Q: The target is a restriction endonuclease from Methylomagnum ishizawai, possibly just one domain of it: MDWDHVWTDALLSDLPFKVELDQWGQIVMNPMKVRHVLMRNIISDQLKQVIAGYGKTLQCLPVMTPENVKMPDVVWFSPERYEQMMHSEISPIMPEVCVEVLAPGENVERLLHKKDLYLRGGAVEFWLCDDTGKLSFYDDLDVLEYSRLIPAFPHRVEPD

The starting design is an 83-residue minibinder: RRVRRTRGRARRIGPNRYVRPVPIDDELDLYIEIVAEEPNVDVYVDVDQYDDGSITIGILPSPDEDDDEPLEGVTVHPRVRRR

In silico complex, binder last:
């Protein structure tokens, strides 16, 4: 299944959802509950504040990876990488930062697989937000104490 | 890990159009519309549910559960519906 043959319309759906393709071209669909949407939006808003207009923060962006098209929950592009992708239907280049929000009951190993996938694909950092709002930061070598690209980003986000 | 798998024939609603509603939990259906490039094709839909809440959708020409060859030449419109 090519990405051009998967059509989504949020107005026709009673819940928001994320759509990806697996390595065999199957459609992978994740219906999103309120808490996941809320946490994703909080991270995006916090990131936009911290970067103060440098680069671009986007949500649920389709990105080509070694394992077909994926949709990281939140991404940050440097101005240089943003310029390279902004005219594309699917980003052909990884953003420097990819963020995934763990849904309640979700297997963290799937998100750690995405970490390896995004970093091998050219991302500089991967951020994992667990279901309590705690951030873990990774690069291609190790777990980081804080983001090196965006060091002001906090270790925890919450709606309070 | 996969917790449920169903394969079923999509209901034809036009020469090139098919639908398949699949219950995914107590409150939600996955509603899948398929538009085929060729008319009058056989359309089957696999829906796999996993313990992390993810769902995979395969579109196939065959009811045989051991045959995973995908149906080519289709466009898929998945959506989530509350029952």
């Amino acid at each position: 299944m090519d990405w051009d043959h998967v059509w989504t319309d949020a107005l026709l759906s009673d819940l928001p959802f994320k759509v990806e393709l697996d390595q065999w071209g199957q459609i992978v669909m994740n219906p999103m509950k309120v808490r996941h949407v809320l946490m994703r939006n909080i991270i995006s808003d916090q990131l936009k504040q911290v970067i103060a207009g440098y680069g671009k923060t986007l949500q649920c962006l389709p990105v080509m990876t070694p394992e077909n098209v994926k949709m990281p929950d939140v991404v940050w592009f440097s101005p240089e990488r943003y310029e390279q992708m902004m005219h594309s239907e699917i980003s052909p280049i990884m953003p420097e930062v990819c963020v995934e929000v763990l849904a309640p009951g979700e297997n963290v190993e799937r998100l750690l697989h995405k970490k390896d996938l995004y970093l091998r694909g050219g991302a500089v950092e991967f951020w994992l937000c667990d279901d309590t709002g705690k951030l873990s930061f990774y690069d291609d070598l190790d777990v980081l104490e804080y983001s090196r690209l965006i060091p002001a980003f906090p270790h925890r986000v919450e709606p309070d | 890990r996969r917790v449920r798998r169903t394969r079923g024939r999509a209901r034809r609603i036009g020469p090139n159009r098919y639908v398949r509603p699949v219950p995914i939990d107590d409150e939600l259906d996955l509603y899948i519309e398929i538009v085929a490039e060729e008319p009058n094709v056989d359309v089957y839909v696999d829906v796999d549910q996993y313990d992390d809440g993810s769902i995979t959708i395969g579109i196939l020409p065959s009811p045989d559960e051991d045959d995973d060859e995908p149906l080519e030449g289709v466009t898929v419109h998945p959506r989530v519906r509350r029952r």

Where do they meet?

A: Binder residues Ile55 and Ile57 pair, backbone to backbone, with Met29 and Ile27 on a target strand. A second binder strand follows the target's N-terminal region: Val76 hydrogen-bonds to the backbone of His5 and Trp7, and Val80 to that of Ser13 and Asp14. Every structure and outcome here is a prediction, with no binding measurement behind it.

Q: Taking this design as the parent sequence, what do the swaps V74H, T75G and H77W do?

A: The variant is predicted to be neutral. His74 settles against the target's Met1, and Trp77 reaches the target's Asp9 as well as Trp7. Gly75, lacking a side chain, gives up threonine's packing on His5 and Trp7. Gains and losses may cancel, and the parent stays.

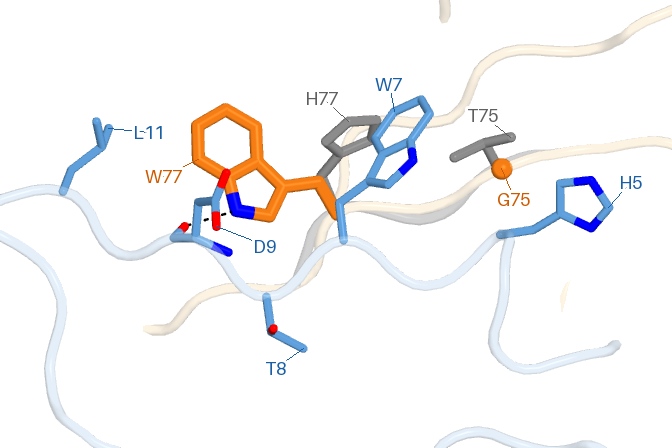
H77W and T75G near the target's His5, Trp7 and Asp9, with old side chains gray, new ones orange and target residues blue. Here and below, any dashes link polar atoms that lie close in one sampled model; the description keeps to bonds found in a majority of the models.

Q: How about S54W, R79I and V80L?

A: The ranking hardly moves. Replacing a small serine, Trp54 spreads over the target's Val28, Asn30, Glu106 and Arg110, hydrogen-bonding to Glu106. However, Ile79 only grazes the target's Leu12, and Leu80 keeps Leu15 and adds Pro16 while losing valine's backbone bonds and its contacts with Phe17 and Pro31. One patch seems to be traded for another.

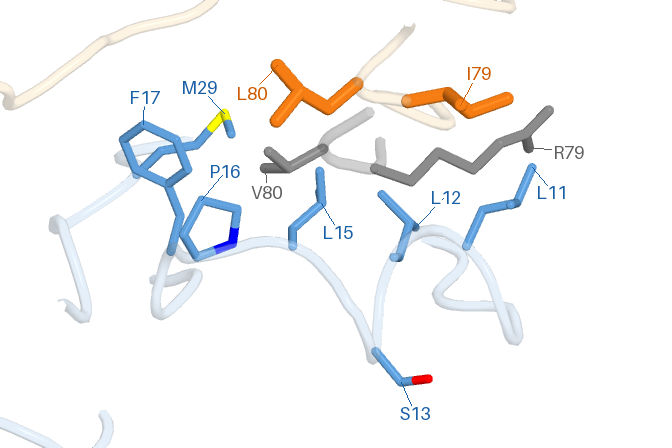
V80L and R79I beside the target's Leu12, Ser13, Leu15 and Phe17.

Q: And D52W, T56L and V80H?

A: These are predicted to be tolerated, without gain. Trp52 cannot keep aspartate's salt bridge to the target's Arg110, and His80 rests on the target's Asp14 and Leu15 without the backbone bonds. Leu56 now packs against the target's Val28 and binder Ser54 hydrogen-bonds to Asn30, which may compensate.

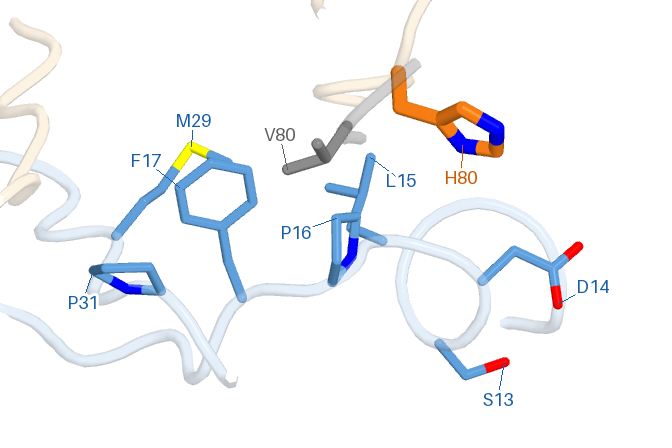
V80H with the target's Asp14, Leu15 and Phe17.

Q: What happens with I24L, P70L and T75R?

A: The modelled interface improves, and this variant becomes the parent sequence. In a binder loop, Pro70 had no lasting contact, whereas Leu70 lies against the target's Gly25 and Gln26. Arg75 keeps the target's His5 but loses Trp7, Leu24 makes no stable contact, and binder Arg81 gains a salt bridge to the target's Asp14. Leucine's longer nonpolar side chain at 70 plausibly extends the interface, though no swap is tested alone.

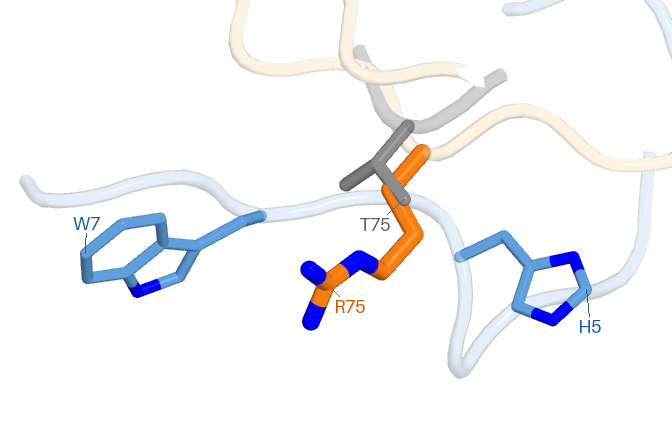
T75R next to the target's His5 and Trp7.

Q: On that parent, what do E37R, I57W and R81N give?

A: The variant ranks far lower. Trp57 keeps the backbone bond to the target's Ile27 and packs on it, but the binder shifts, pulling Leu70 off the target's Gly25 and Gln26, and Leu28 off Leu15. Uncharged Asn81 loses the Asp14 salt bridge, and Arg37 finds no partner. The bulky indole may be displacing the binder.

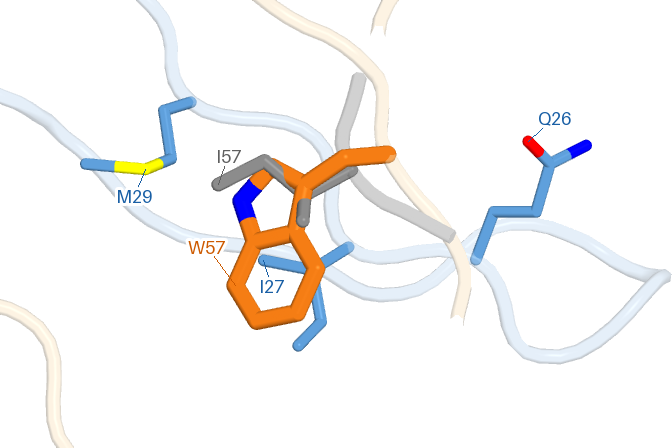
I57W facing the target's Gln26, Ile27 and Met29.

Q: What about L30A, L70R and V76I?

A: This set is predicted to be strongly damaging. Ile76 preserves valine's contacts. Arg70 exchanges packing on the target's Gly25 and Gln26 for a hydrogen bond to Gln26. Position 30 touches the target only lightly before and after, yet binder Leu28, Ile55 and Pro78 lose the target's Leu15, Phe17 and Met29, respectively. Shrinking Leu30 may unsettle this hydrophobic cluster, although the change at 70 could matter as much.

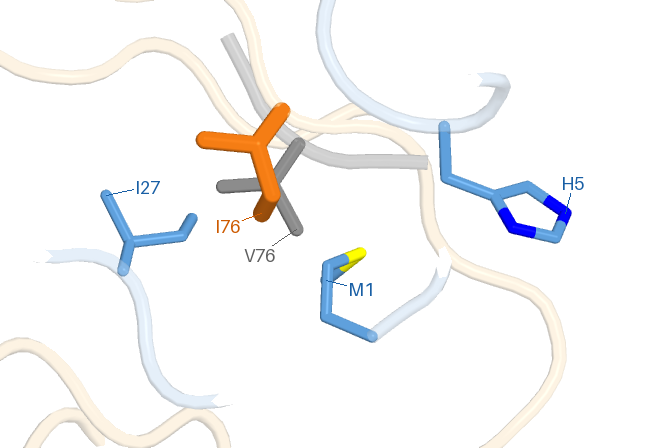
V76I among the target's Met1, His5 and Ile27.

Q: How do D52N, I59V and H77K fare?

A: Their predicted effect is neutral. Lys77 leaves the target's Trp7 and Leu12, where histidine sat, for the oppositely charged Asp9. Positions 52 and 59 contribute little contact in either form. Binder Arg81 loses its salt bridge, with no evident net cost.

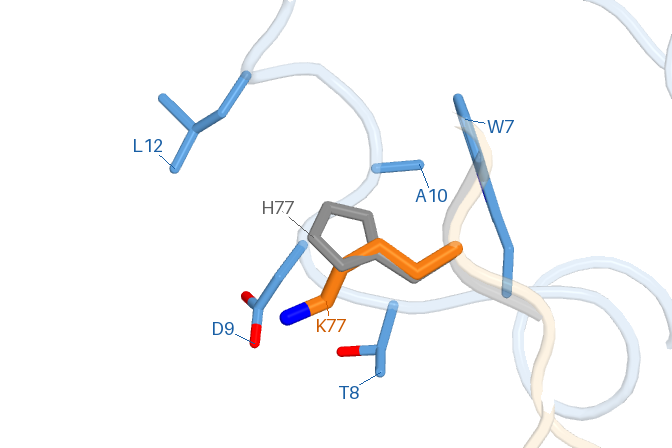
H77K near the target's Trp7, Asp9 and Leu12.

Q: And E37P, I55R and R82F?

A: The modelled interface deteriorates sharply. Arg55 retains the backbone bond to the target's Met29 but loses isoleucine's packing on Phe17, bringing a charge near nonpolar residues. Phe82 gives up arginine's hydrogen bond and packing with the target's Asp14, and Pro37 makes no stable contact. Binder Val76 also loses both backbone bonds, so the disruption spreads beyond the swapped positions.

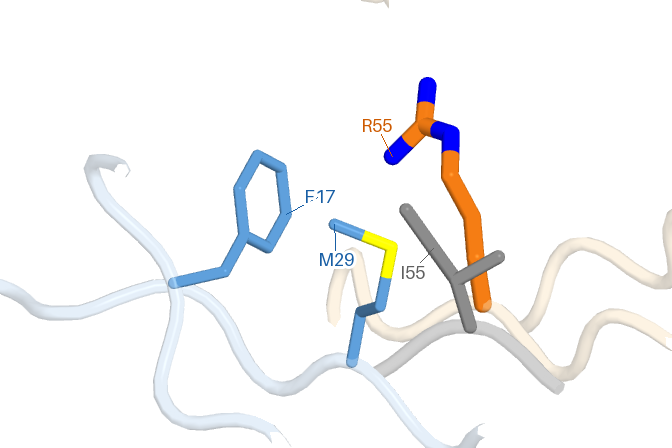
I55R beside the target's Phe17 and Met29.

Q: What do I55S, H77Y and R81L do?

A: The variant ranks about level with the parent. Ser55 also keeps the Met29 bond and loses the target's Phe17, so that lost packing alone is unlikely to explain the previous drop. Arginine's size or charge, or its companion swaps, are likelier causes. Tyr77 holds the target's Trp7 but not Leu12, and Leu81 forfeits the salt bridge.

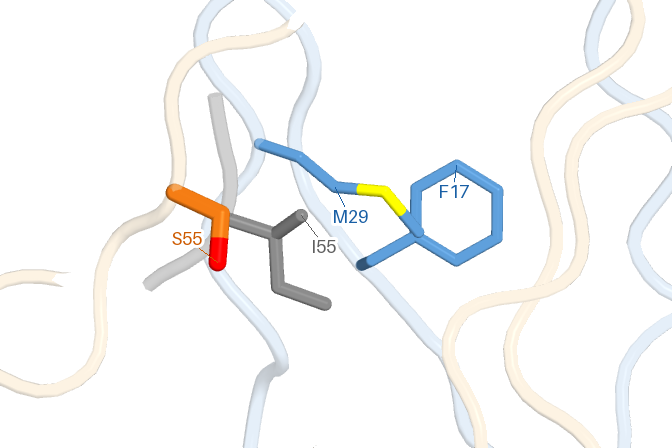
I55S with the target's Phe17 and Met29.

Q: What comes of L30I, E37Q and R79N?

A: All three together are predicted to be tolerated. Ile30 brushes the target's Met29 as leucine did, conserving nonpolar bulk. Asn79 reproduces arginine's packing on the target's Leu12 and Ser13, suggesting that this contact needs no charge. Gln37 has no steady partner.

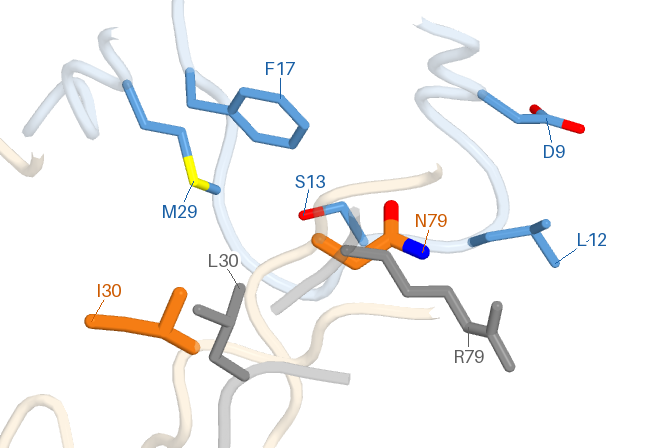
R79N and L30I near the target's Leu12, Ser13 and Met29.

Q: And I57L, L70S and V76T?

A: This variant ranks lower. Leu57 adds packing on the target's Ile27 and Met29, but little Ser70 no longer holds Gly25 and Gln26. Thr76 keeps valine's backbone bonds and the target's Ile27 while losing Met1. Putting hydroxyl groups in place of nonpolar surface at two sites plausibly accounts for the decline.

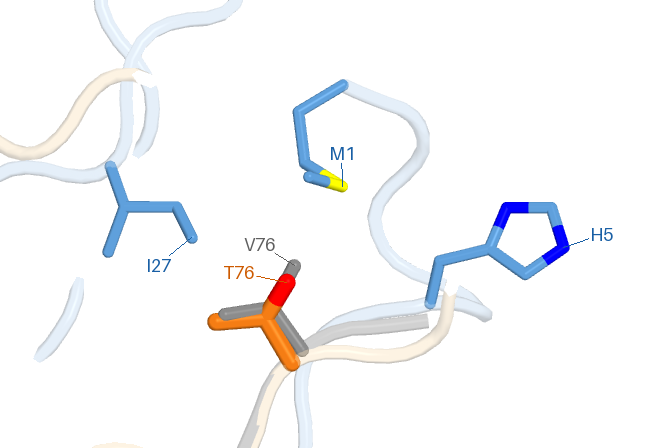
V76T among the target's Met1, His5 and Ile27.

Q: What about E37H, D52A and R81K?

A: The prediction is neutral. His37 and Ala52 only skim the target, like the residues they replace. Lys81 keeps the positive charge but not the salt bridge to the target's Asp14, again suggesting that this pairing is dispensable.

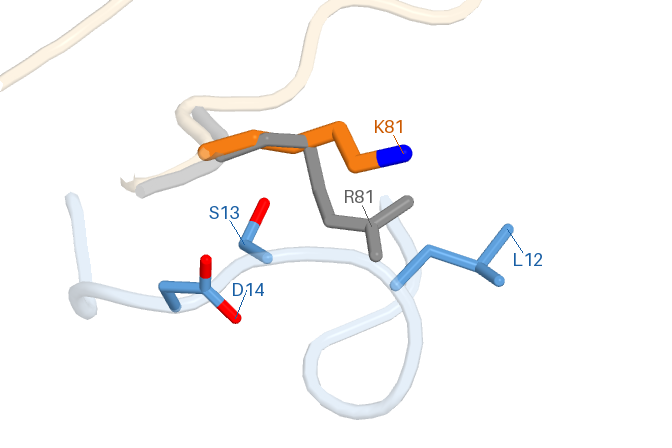
R81K beside the target's Leu12, Ser13 and Asp14.

Q: How do T56I, I59S and R75A compare with the parent?

A: They leave the ranking essentially unchanged. Ile56, branched like threonine but nonpolar, keeps the target's Gln26 and adds Val28. Ser59 loses a faint touch on the target's Met1. Ala75 still packs on the target's His5, so arginine's length and charge appear unnecessary there.

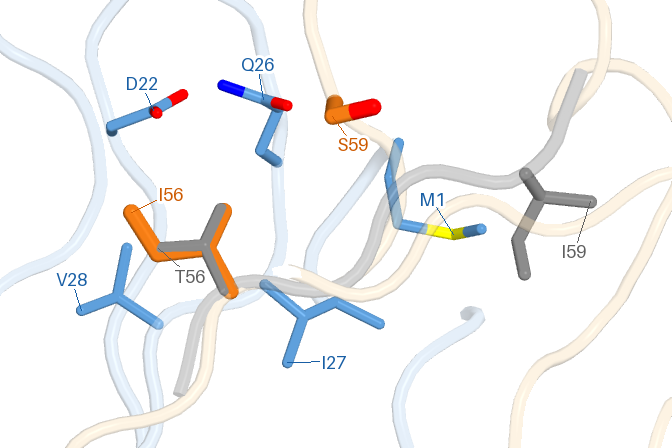
T56I and I59S with the target's Met1, Gln26 and Val28.

Q: And I57M, R79Y and R81K?

A: The combination is predicted to be deleterious. Met57 keeps its backbone bond and adds packing on the target's Ile27 and Met29. Tyr79, however, leaves the target's Leu12 and Ser13, Lys81 has no lasting contact, and binder Val80 between them loses its backbone bonds and the target's Phe17. R81K was tolerated earlier, which points toward 57 or 79. Losing the bonds at 80 is not a full explanation, since two neutral variants lost them too.

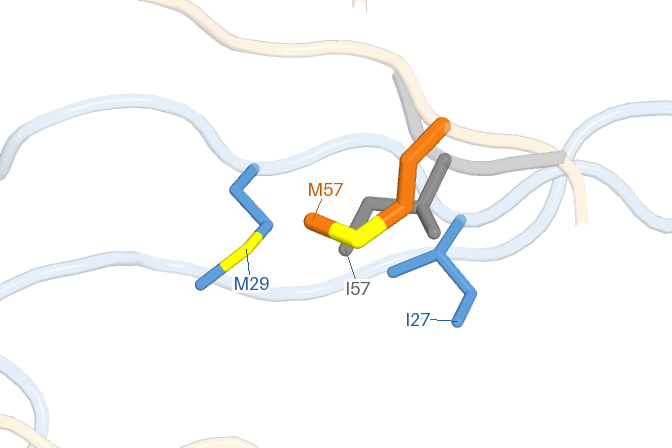
I57M facing the target's Ile27 and Met29.

Q: What happens with L28F, L30R and E37L?

A: The variant ranks far lower, and the binder cannot be placed with confidence, so there are no new contacts to interpret. In the parent, Leu28 rests on the target's Leu15 and Leu30 lies near Met29. A charged arginine in that nonpolar setting is a reasonable suspect, but only by inference.

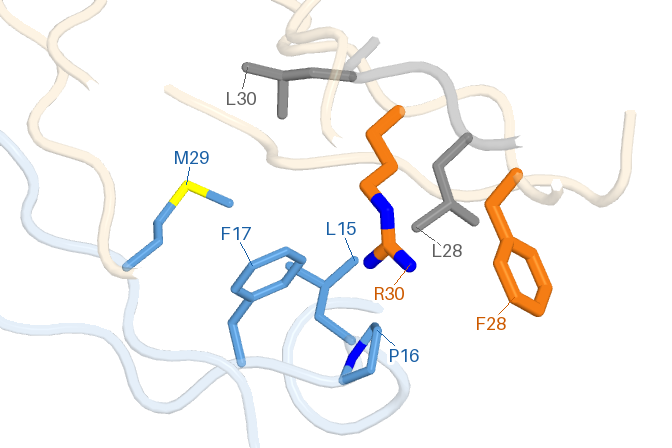
L30R and L28F near the target's Leu15, Phe17 and Met29.

Q: What do I57Y, G58T and R79V give?

A: The modelled interface deteriorates greatly. Tyr57 packs on the target's Ile27 and Met29, and Thr58 on Gln26, which glycine hardly reached. Meanwhile binder Thr56 and Leu70 both lose Gln26, Leu70 also loses Gly25, and Val79 lets go of the target's Leu12 and Ser13. Added bulk on the paired strand may crowd out existing contacts.

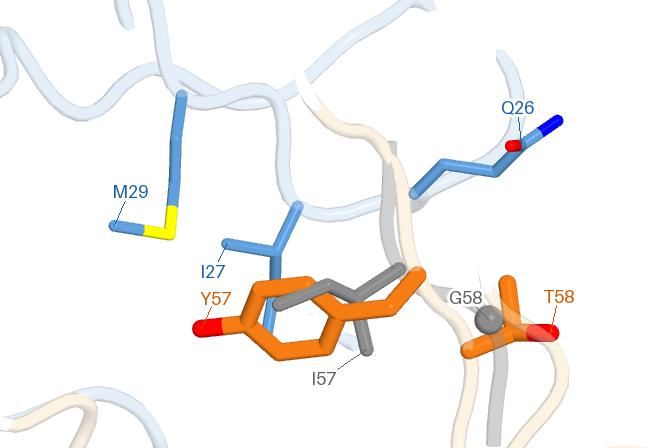
I57Y and G58T against the target's Gln26, Ile27 and Met29.

Q: And L28Y, E33D and H77Q?

A: This variant is predicted to be advantageous and becomes the parent sequence. Tyr28 packs on the target's Leu15 as leucine did, Gln77 keeps Trp7 but drops Leu12, and position 33 has no steady target contact either way. The target's Phe17 gains binder Pro78 and loses Ile55. These modest changes do not clearly explain the improvement, or single out a swap.

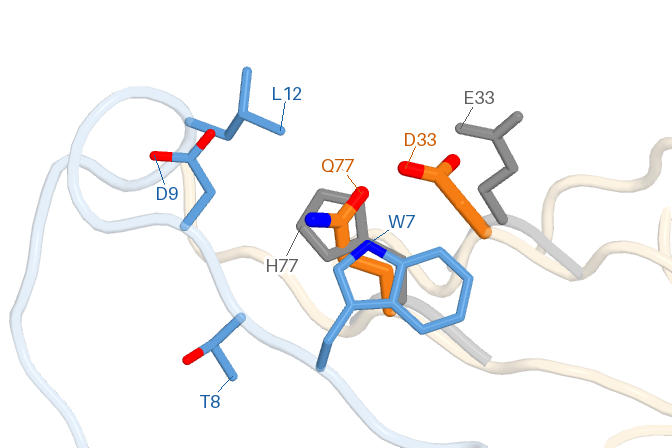
H77Q and E33D, with the target's Trp7, Asp9 and Leu12 drawn.

Q: Which design is best overall?

A: That latest parent, which carries I24L, P70L, T75R, L28Y, E33D and H77Q. It ranks far higher than the start, with a confidently predicted interface.

Its sequence is: RRVRRTRGRARRIGPNRYVRPVPLDDEYDLYIDIVAEEPNVDVYVDVDQYDDGSITIGILPSPDEDDDELLEGVRVQPRVRRR

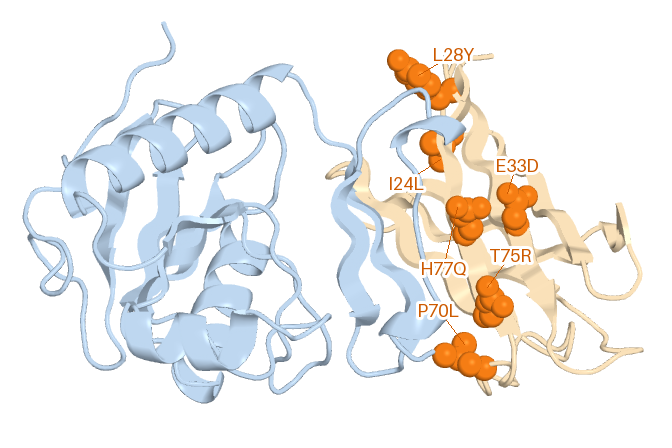
The whole final complex, with the target pale blue, the binder pale orange and side chains that differ from the start as orange spheres.

Q: What does this target want from a binder?

A: The predictions favor backbone pairing supported by nonpolar packing. Binder positions 55 and 57 pair with the target's Met29 and Ile27, position 76 with His5 and Trp7, and position 80 with Ser13 and Asp14. Isoleucine is the safest choice at 57, since every variant replacing it ranks lower, even with added packing. Valine suits 76 and 80, though 80 tolerates change, and 55 accepts isoleucine or serine.

Around these, the predictions favor leucine at 70 against the target's Gly25 and Gln26, tyrosine or leucine at 28 against Leu15, and leucine or isoleucine at 30 near Met29. Binder positions 52, 59, 75, 77 and 81 are permissive, and the salt bridges from 52 and 81 appear optional.

The swaps to avoid are aromatics at 57, arginine at 30 or 55, alanine at 30, and polar residues at 70, along with anything that breaks the backbone bonds at 76. Because the swaps all come in groups, each of these preferences remains an inference.